# Substitutions in a nanobody against a fatty acid-binding protein

The target is fatty acid-binding protein homolog 5-like, from Enteropneusta: MASLAEFAGKWVFVKHENSEPLFAEMGIPDVAAKAMAAAKPSLEIYEDDGCWVLKEASQSSPKPHLEKFKLGEPTDILTMFGKRKIIATLEDGKLYTRGTTPGDDLVAVRELVGDQLVAKVTKNNVTGVCYFCRA

The starting nanobody, numbered sequentially along its chain, is: EVQLVESGGGLVQPGGSLRLSCTTSTSIARSLVMGWYRQAPGKQRELVASIDFFGNTDYADSMKGRFTISRDNARNTVFLEMNNLTTEDTAVYYCNARVRVSYSDAIDYWGQGTQVTVSS

Here is the predicted structure of the unmutated complex.
Amino acid sequence: MASLAEFAGKWVFVKHENSEPLFAEMGIPDVAAKAMAAAKPSLEIYEDDGCWVLKEASQSSPKPHLEKFKLGEPTDILTMFGKRKIIATLEDGKLYTRGTTPGDDLVAVRELVGDQLVAKVTKNNVTGVCYFCRA
Amino acid sequence: EVQLVESGGGLVQPGGSLRLSCTTSTSIARSLVMGWYRQAPGKQRELVASIDFFGNTDYADSMKGRFTISRDNARNTVFLEMNNLTTEDTAVYYCNARVRVSYSDAIDYWGQGTQVTVSS
Repeated sequence: MASLAEFAGKWVFVKHENSEPLFAEMGIPDVAAKAMAAAKPSLEIYEDDGCWVLKEASQSSPKPHLEKFKLGEPTDILTMFGKRKIIATLEDGKLYTRGTTPGDDLVAVRELVGDQLVAKVTKNNVTGVCYFCRA
Repeated sequence: EVQLVESGGGLVQPGGSLRLSCTTSTSIARSLVMGWYRQAPGKQRELVASIDFFGNTDYADSMKGRFTISRDNARNTVFLEMNNLTTEDTAVYYCNARVRVSYSDAIDYWGQGTQVTVSS
């Protein structure tokens, strides 16, 4: 059975690359894109009651955000862009998150490269990347 | 910049129907939650309906079954179909676009509003 055990733990933001061009390609207004690109999120990944949880926090004082799913099973997650129907899969050691709603063409890929977690999102051949290291 | 222009308001008799339109100056991005709010004289602005790119809708309880929000991304337009109108629906209706920049912060864009008057 596929497992995210190697992804588990606390992850601290290192840097991002190409985020503003990605946000522009996604149609995000410039002011919002700049605010989003200034974020320095942290991640915690863990298993809870048979589900995987991605816990995101930022340097502002909001409550942390949780996304909960089981690999290979359709589920709803709340994103900053609204409620998204997704399937998360582990393929060749990489965690893919794909939308299941018609027209939802965003694919997120998370992988472990050395001691870093690398998260990538692609829209129309524009890829934004976020790097994390273990806490 | 996101600019919003409402149209379709006017005078209608009780029991009548209206369709409001909101056209954006740029393509409606999947990052935008579009909505309709209304404000009657002396009252606070209140949510009527909202829709995200994925088609998830939210309605104020008093509007359920009478109002329908829909989205046409090809025309950069969001619609509010209003049926069985009563005098209590008289208000200025505002189009809203909301872009979240974090889970606690969002940027709101507002149109100028369009007047809906329900009078016999």

All structures and binding changes here are computed predictions, not laboratory measurements.

## Candidate 1: A29N+L32V

A29N+L32V, in CDR1, scores far below the starting design. Binder L32 originally rests against target P29, while binder A29 has no stable contact. The variant cannot be placed confidently on the target, and neither substitution can be blamed alone.

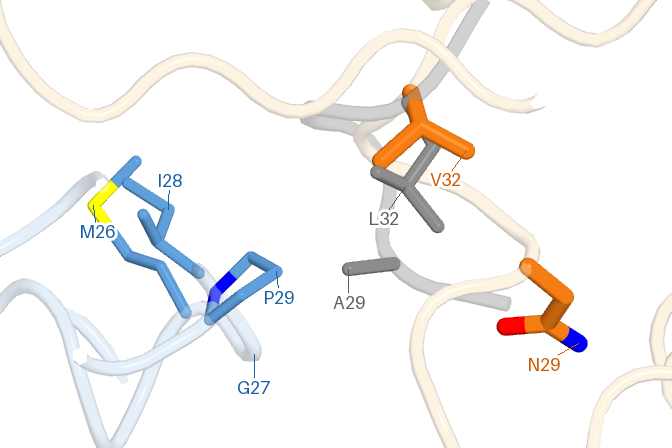
A29N+L32V overlaid on the earlier pose near target M26 to P29, with old side chains gray, new ones orange and target residues blue. In every panel, a dashed line is a polar contact in that particular model; the text follows the consensus of the predictions, so the two can differ.

## Candidate 2: S31P

S31P brings a large predicted loss. This CDR1 serine only grazes target G27, I28 and F81, yet proline leaves no reliable pose. Proline restricts the backbone and removes its amide hydrogen, which may distort the loop.

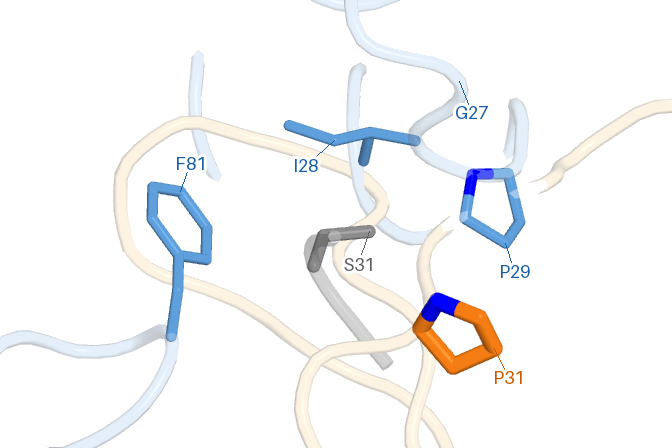
S31P overlaid on the earlier pose beside target G27, I28 and F81.

## Candidate 3: V101L+S104D

Predicted affinity is higher with V101L+S104D, which becomes the working design. In CDR3, the longer leucine keeps valine's contacts with target A32 and A35 and reaches V31 on the same nonpolar helix. Binder position 104 shifts from target P62 to S61, which also gains hydrogen bonds from binder S102 and the Y103 backbone. Either substitution could account for the gain.

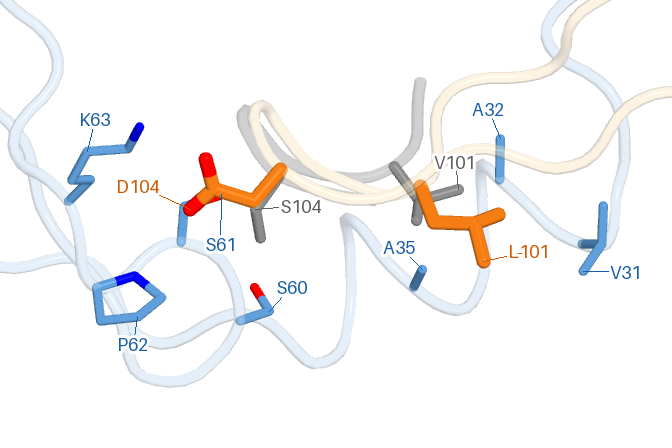
V101L+S104D with target V31, A32, A35, S61 and P62.

## Candidate 4: R100T+S102T

R100T+S102T scores below the working design. In CDR3, T100 retains arginine's contact with target M80 and adds a hydrogen bond to its backbone. However, binder T102 loses serine's hydrogen bonds to target S60 and S61, and binder Y103 loses its bond to S61. Threonine's extra methyl may disturb this polar network.

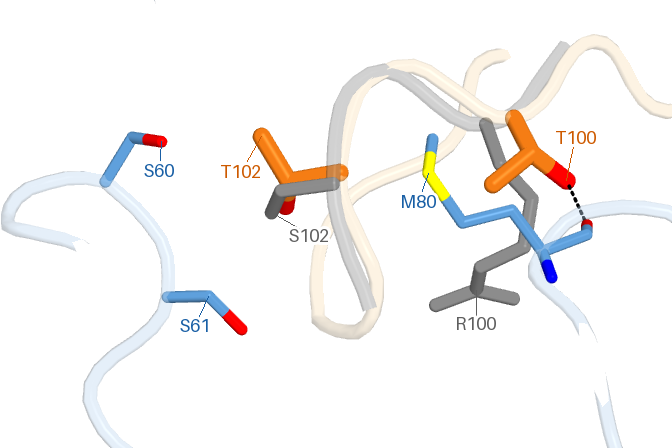
R100T+S102T beside target S60, S61 and M80.

## Candidate 5: L32A+F53I

L32A+F53I gives a predicted gain and is carried forward. Alanine in CDR1 gives up leucine's contact with target P29. Isoleucine in CDR2 still lies against target F81, but without the earlier backbone hydrogen bond, and binder L101 loses target V31. These lost contacts do not explain the improvement.

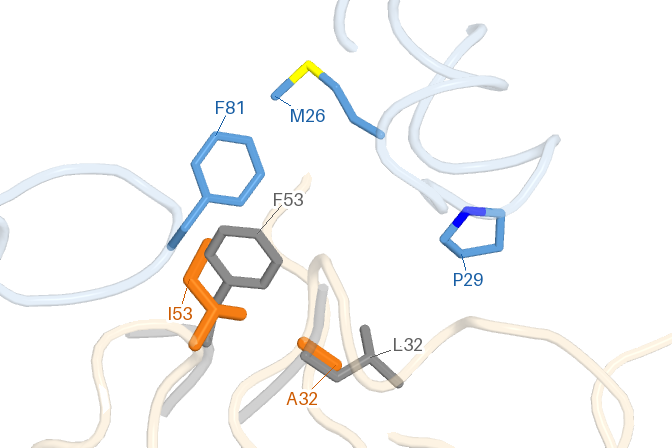
L32A+F53I with target M26, P29 and F81.

## Candidate 6: A29I

A29I raises predicted affinity and joins the working design. Neither alanine nor isoleucine at this CDR1 position touches the target consistently, so the effect may be indirect, perhaps through loop shape.

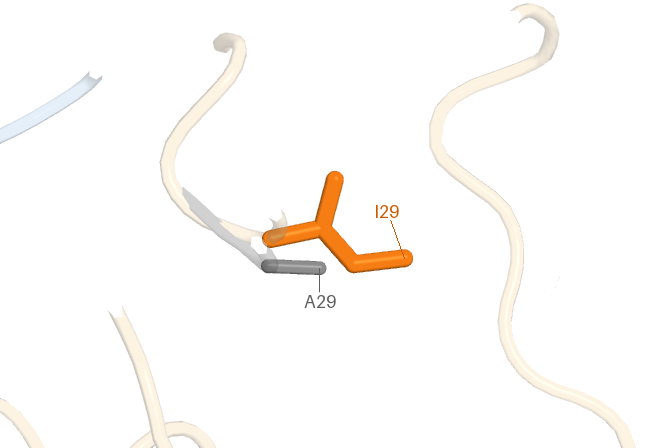
A29I, with no target residue close enough to draw.

## Candidate 7: S27T+D104N

S27T+D104N scores about level with the working design and is not kept. Binder position 27, in CDR1, still only brushes target G27. Asparagine preserves aspartate's packing and hydrogen bond with target S61, suggesting that this contact does not need a negative charge.

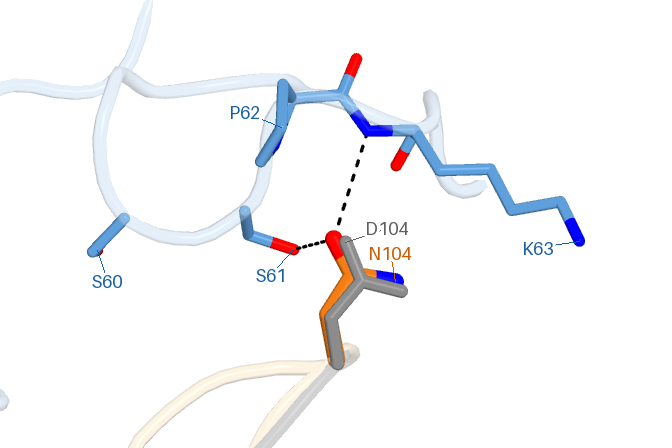
D104N beside target S60 to K63.

## Candidate 8: N56D+S102P

Predicted affinity is far lower with N56D+S102P. In the working design, binder N56 (CDR2) and S102 (CDR3) hydrogen-bond to the target backbone at K83 and S60, respectively. Neither aspartate nor proline normally offers a side-chain donor, which might explain why no dependable pose emerges, but their effects cannot be separated.

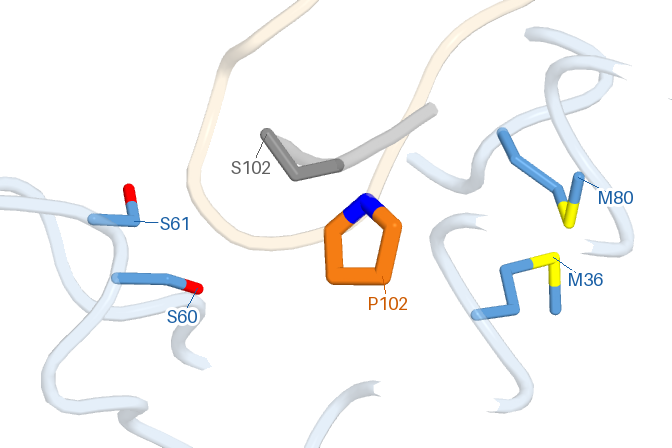
S102P with target M36, S60, S61 and M80.

## Candidate 9: Y103K

Y103K causes a large predicted loss. The CDR3 tyrosine sits against target H65, T79 and M80, whereas the lysine variant has no trustworthy placement. A flexible, charged chain probably cannot replace the ring's broad packing surface.

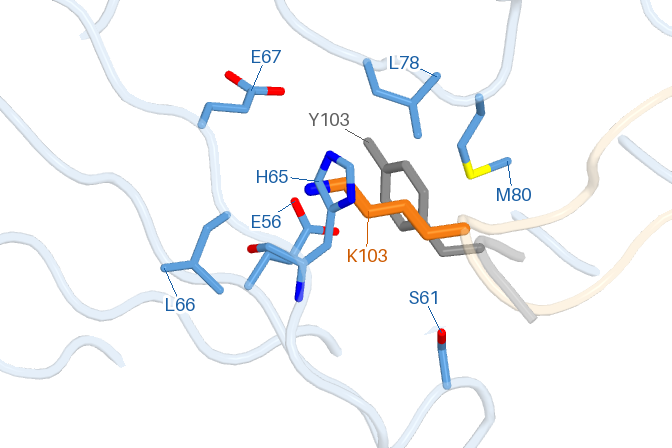
Y103K overlaid on the earlier pose near target H65, E67 and M80.

## Candidate 10: S31Y+F54M

S31Y+F54M falls far below the working design. By now, binder S31 hydrogen-bonds to the target G27 backbone and contacts target I28 and F81. Binder F54, in CDR2, spans target F81 to R84 and target D104. The variant's pose is uncertain; added bulk at 31, the missing ring at 54, or both could be responsible.

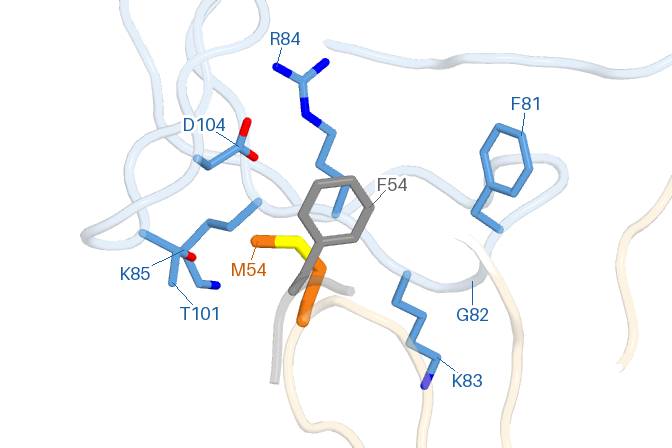
F54M beside target F81 to K85 and target D104.

## Candidate 11: S102M

S102M lowers predicted affinity. Methionine loses serine's hydrogen bond to the target S60 backbone and merely skims that loop. Nearby in CDR3, D104 loses its hold on target S61, although binder I107 gains target V31. Together with the threonine and proline candidates, this suggests that a small, unbranched hydroxyl side chain fits best.

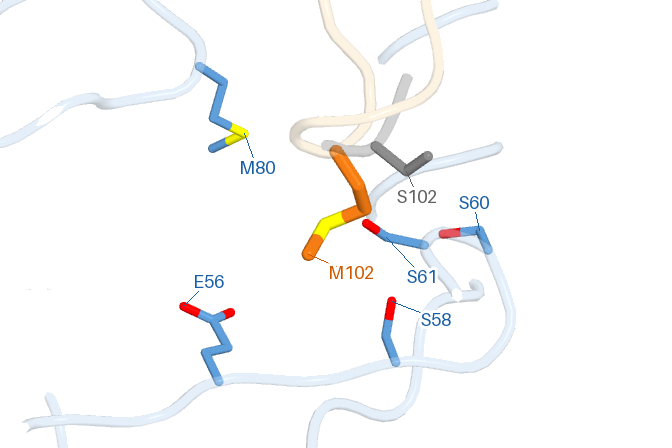
S102M near target S58, S60 and S61.

## Candidate 12: S31F

S31F yields a predicted loss. The ring keeps serine's contacts with target I28 and F81 and adds target P29 and A32. However, the hydrogen bond to target G27 disappears, and binder Y109 loses target P29. The extra nonpolar contact apparently fails to compensate.

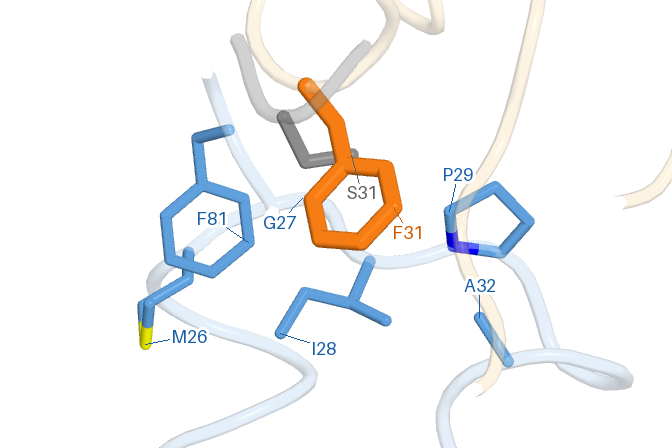
S31F with target G27, I28, P29, A32 and F81.

## Candidate 13: S31F+Y103E

With S31F+Y103E, predicted affinity is far lower. No convincing pose remains from which to read contacts. Because S31F alone costs less, glutamate probably adds to the damage, again replacing the ring against target H65, T79 and M80 with a charged chain.

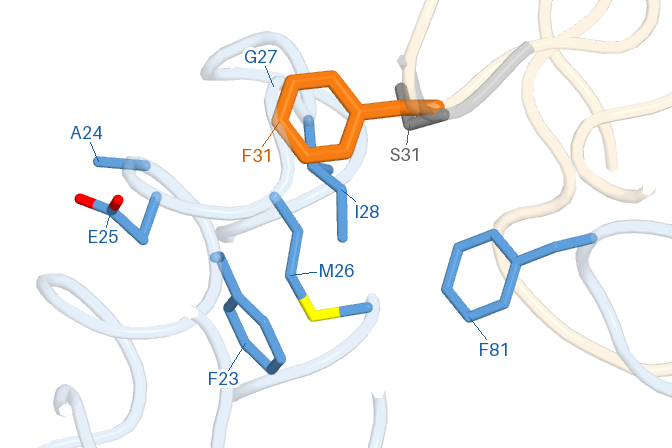
S31F overlaid on the earlier pose near target G27, I28 and F81.

## Candidate 14: V33P+I53F

V33P+I53F produces a large predicted loss. Restoring binder F53 recovers the backbone hydrogen bond with target F81, which binder position 33 only grazes before and after. Binder R30 gains a bond to the target E25 backbone, while binder Y109 loses target P29. Proline may reshape CDR1, but the contacts do not explain so steep a drop.

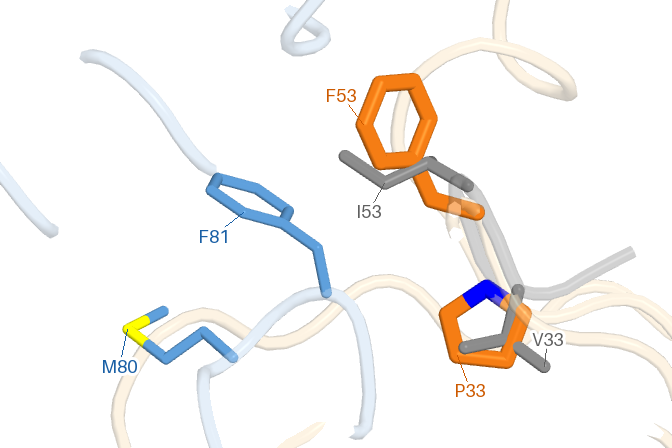
V33P+I53F beside target M80 and F81.

## Candidate 15: I28S+S31G

I28S+S31G scores far below the working design. In CDR1, S28 still touches target P29, and G31 bonds to target G27 through its backbone but loses serine's packing with target I28 and F81. Binder F54, D104 and Y109 each lose an interaction too, so trimming these side chains may loosen the wider interface.

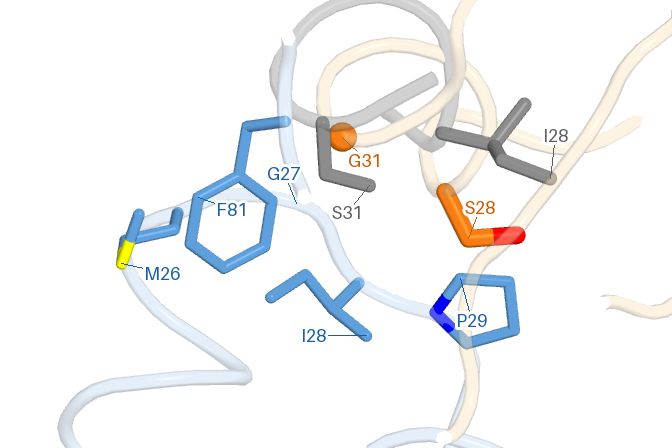
I28S+S31G with target G27, I28, P29 and F81.

## Candidate 16: D52F

Predicted affinity drops sharply with D52F. In CDR2, phenylalanine lies against target G82 and K83 but loses aspartate's hydrogen bond to the K83 backbone. Binder F54 loses both of those target residues, suggesting that the new ring crowds its neighbor. A new salt bridge between binder D58 and target K83 does not rescue the candidate.

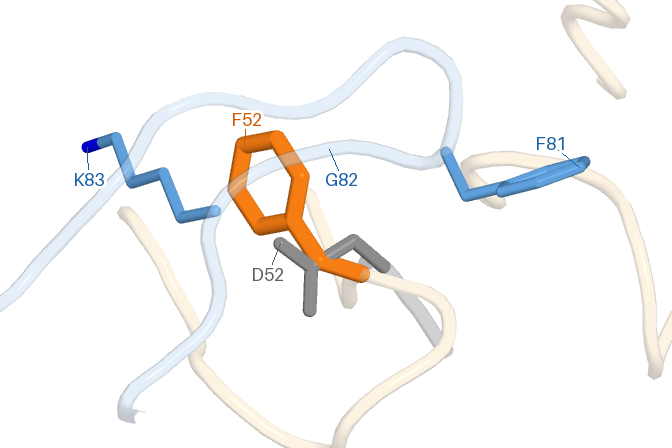
D52F beside target F81, G82 and K83.

## Candidate 17: S31F+I107F

S31F+I107F brings a large predicted loss. Binder F31 again trades the hydrogen bond to target G27 for packing. In CDR3, F107 loses isoleucine's faint contact with target V31. The loss exceeds that of S31F alone, implicating I107F, although so small a contact hardly explains why.

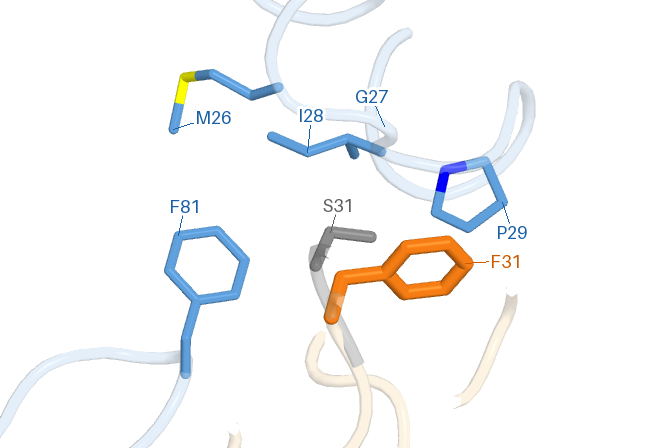
S31F with target M26 to P29 and F81.

## Candidate 18: Y103F

Y103F leaves predicted affinity essentially unchanged, and the working design keeps tyrosine. Phenylalanine maintains the contacts with target H65, T79 and M80. Set beside the lysine and glutamate candidates, this suggests that the ring matters and its hydroxyl is dispensable.

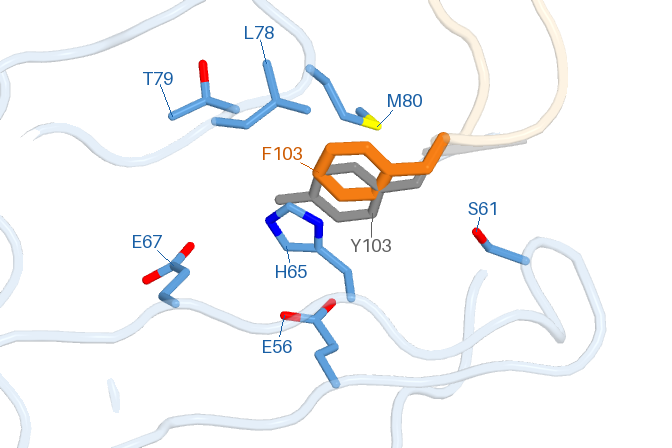
Y103F beside target H65, T79 and M80.

## The final design

The best design carries A29I+L32A+F53I+V101L+S104D, with a confidently modelled interface and predicted affinity far above the start.

Its sequence is: EVQLVESGGGLVQPGGSLRLSCTTSTSIIRSAVMGWYRQAPGKQRELVASIDIFGNTDYADSMKGRFTISRDNARNTVFLEMNNLTTEDTAVYYCNARVRLSYDDAIDYWGQGTQVTVSS

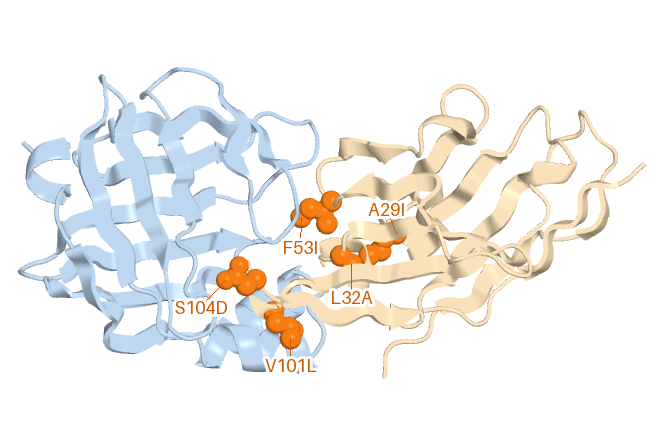
The final complex, with the target pale blue, the binder pale orange and substituted side chains as orange spheres.

## What this target wants from a binder

In CDR3, the predictions favor an aromatic ring at 103 against target H65, T79 and M80. They also favor serine at 102 and aspartate or asparagine at 104 for hydrogen bonds to target S60 and S61. Leucine at binder 101 suits the nonpolar target helix, though its gain comes paired with S104D.

In CDR2, the favored D52, I53, F54 and N56 combine nonpolar packing along target F81 to R84 with hydrogen bonds to the target K83 backbone. Only position 52 is tested alone, and there aspartate is strongly preferred to phenylalanine.

In CDR1, the predictions favor serine at 31, which both packs and hydrogen-bonds, and isoleucine at 29, despite its lack of steady contact.

They disfavor charge at binder 103, bulk at 31, 52 or 102, and proline at 31, and possibly at 33 and 102. Extra packing that costs a hydrogen bond to the target backbone is a poor predicted trade at both 31 and 52.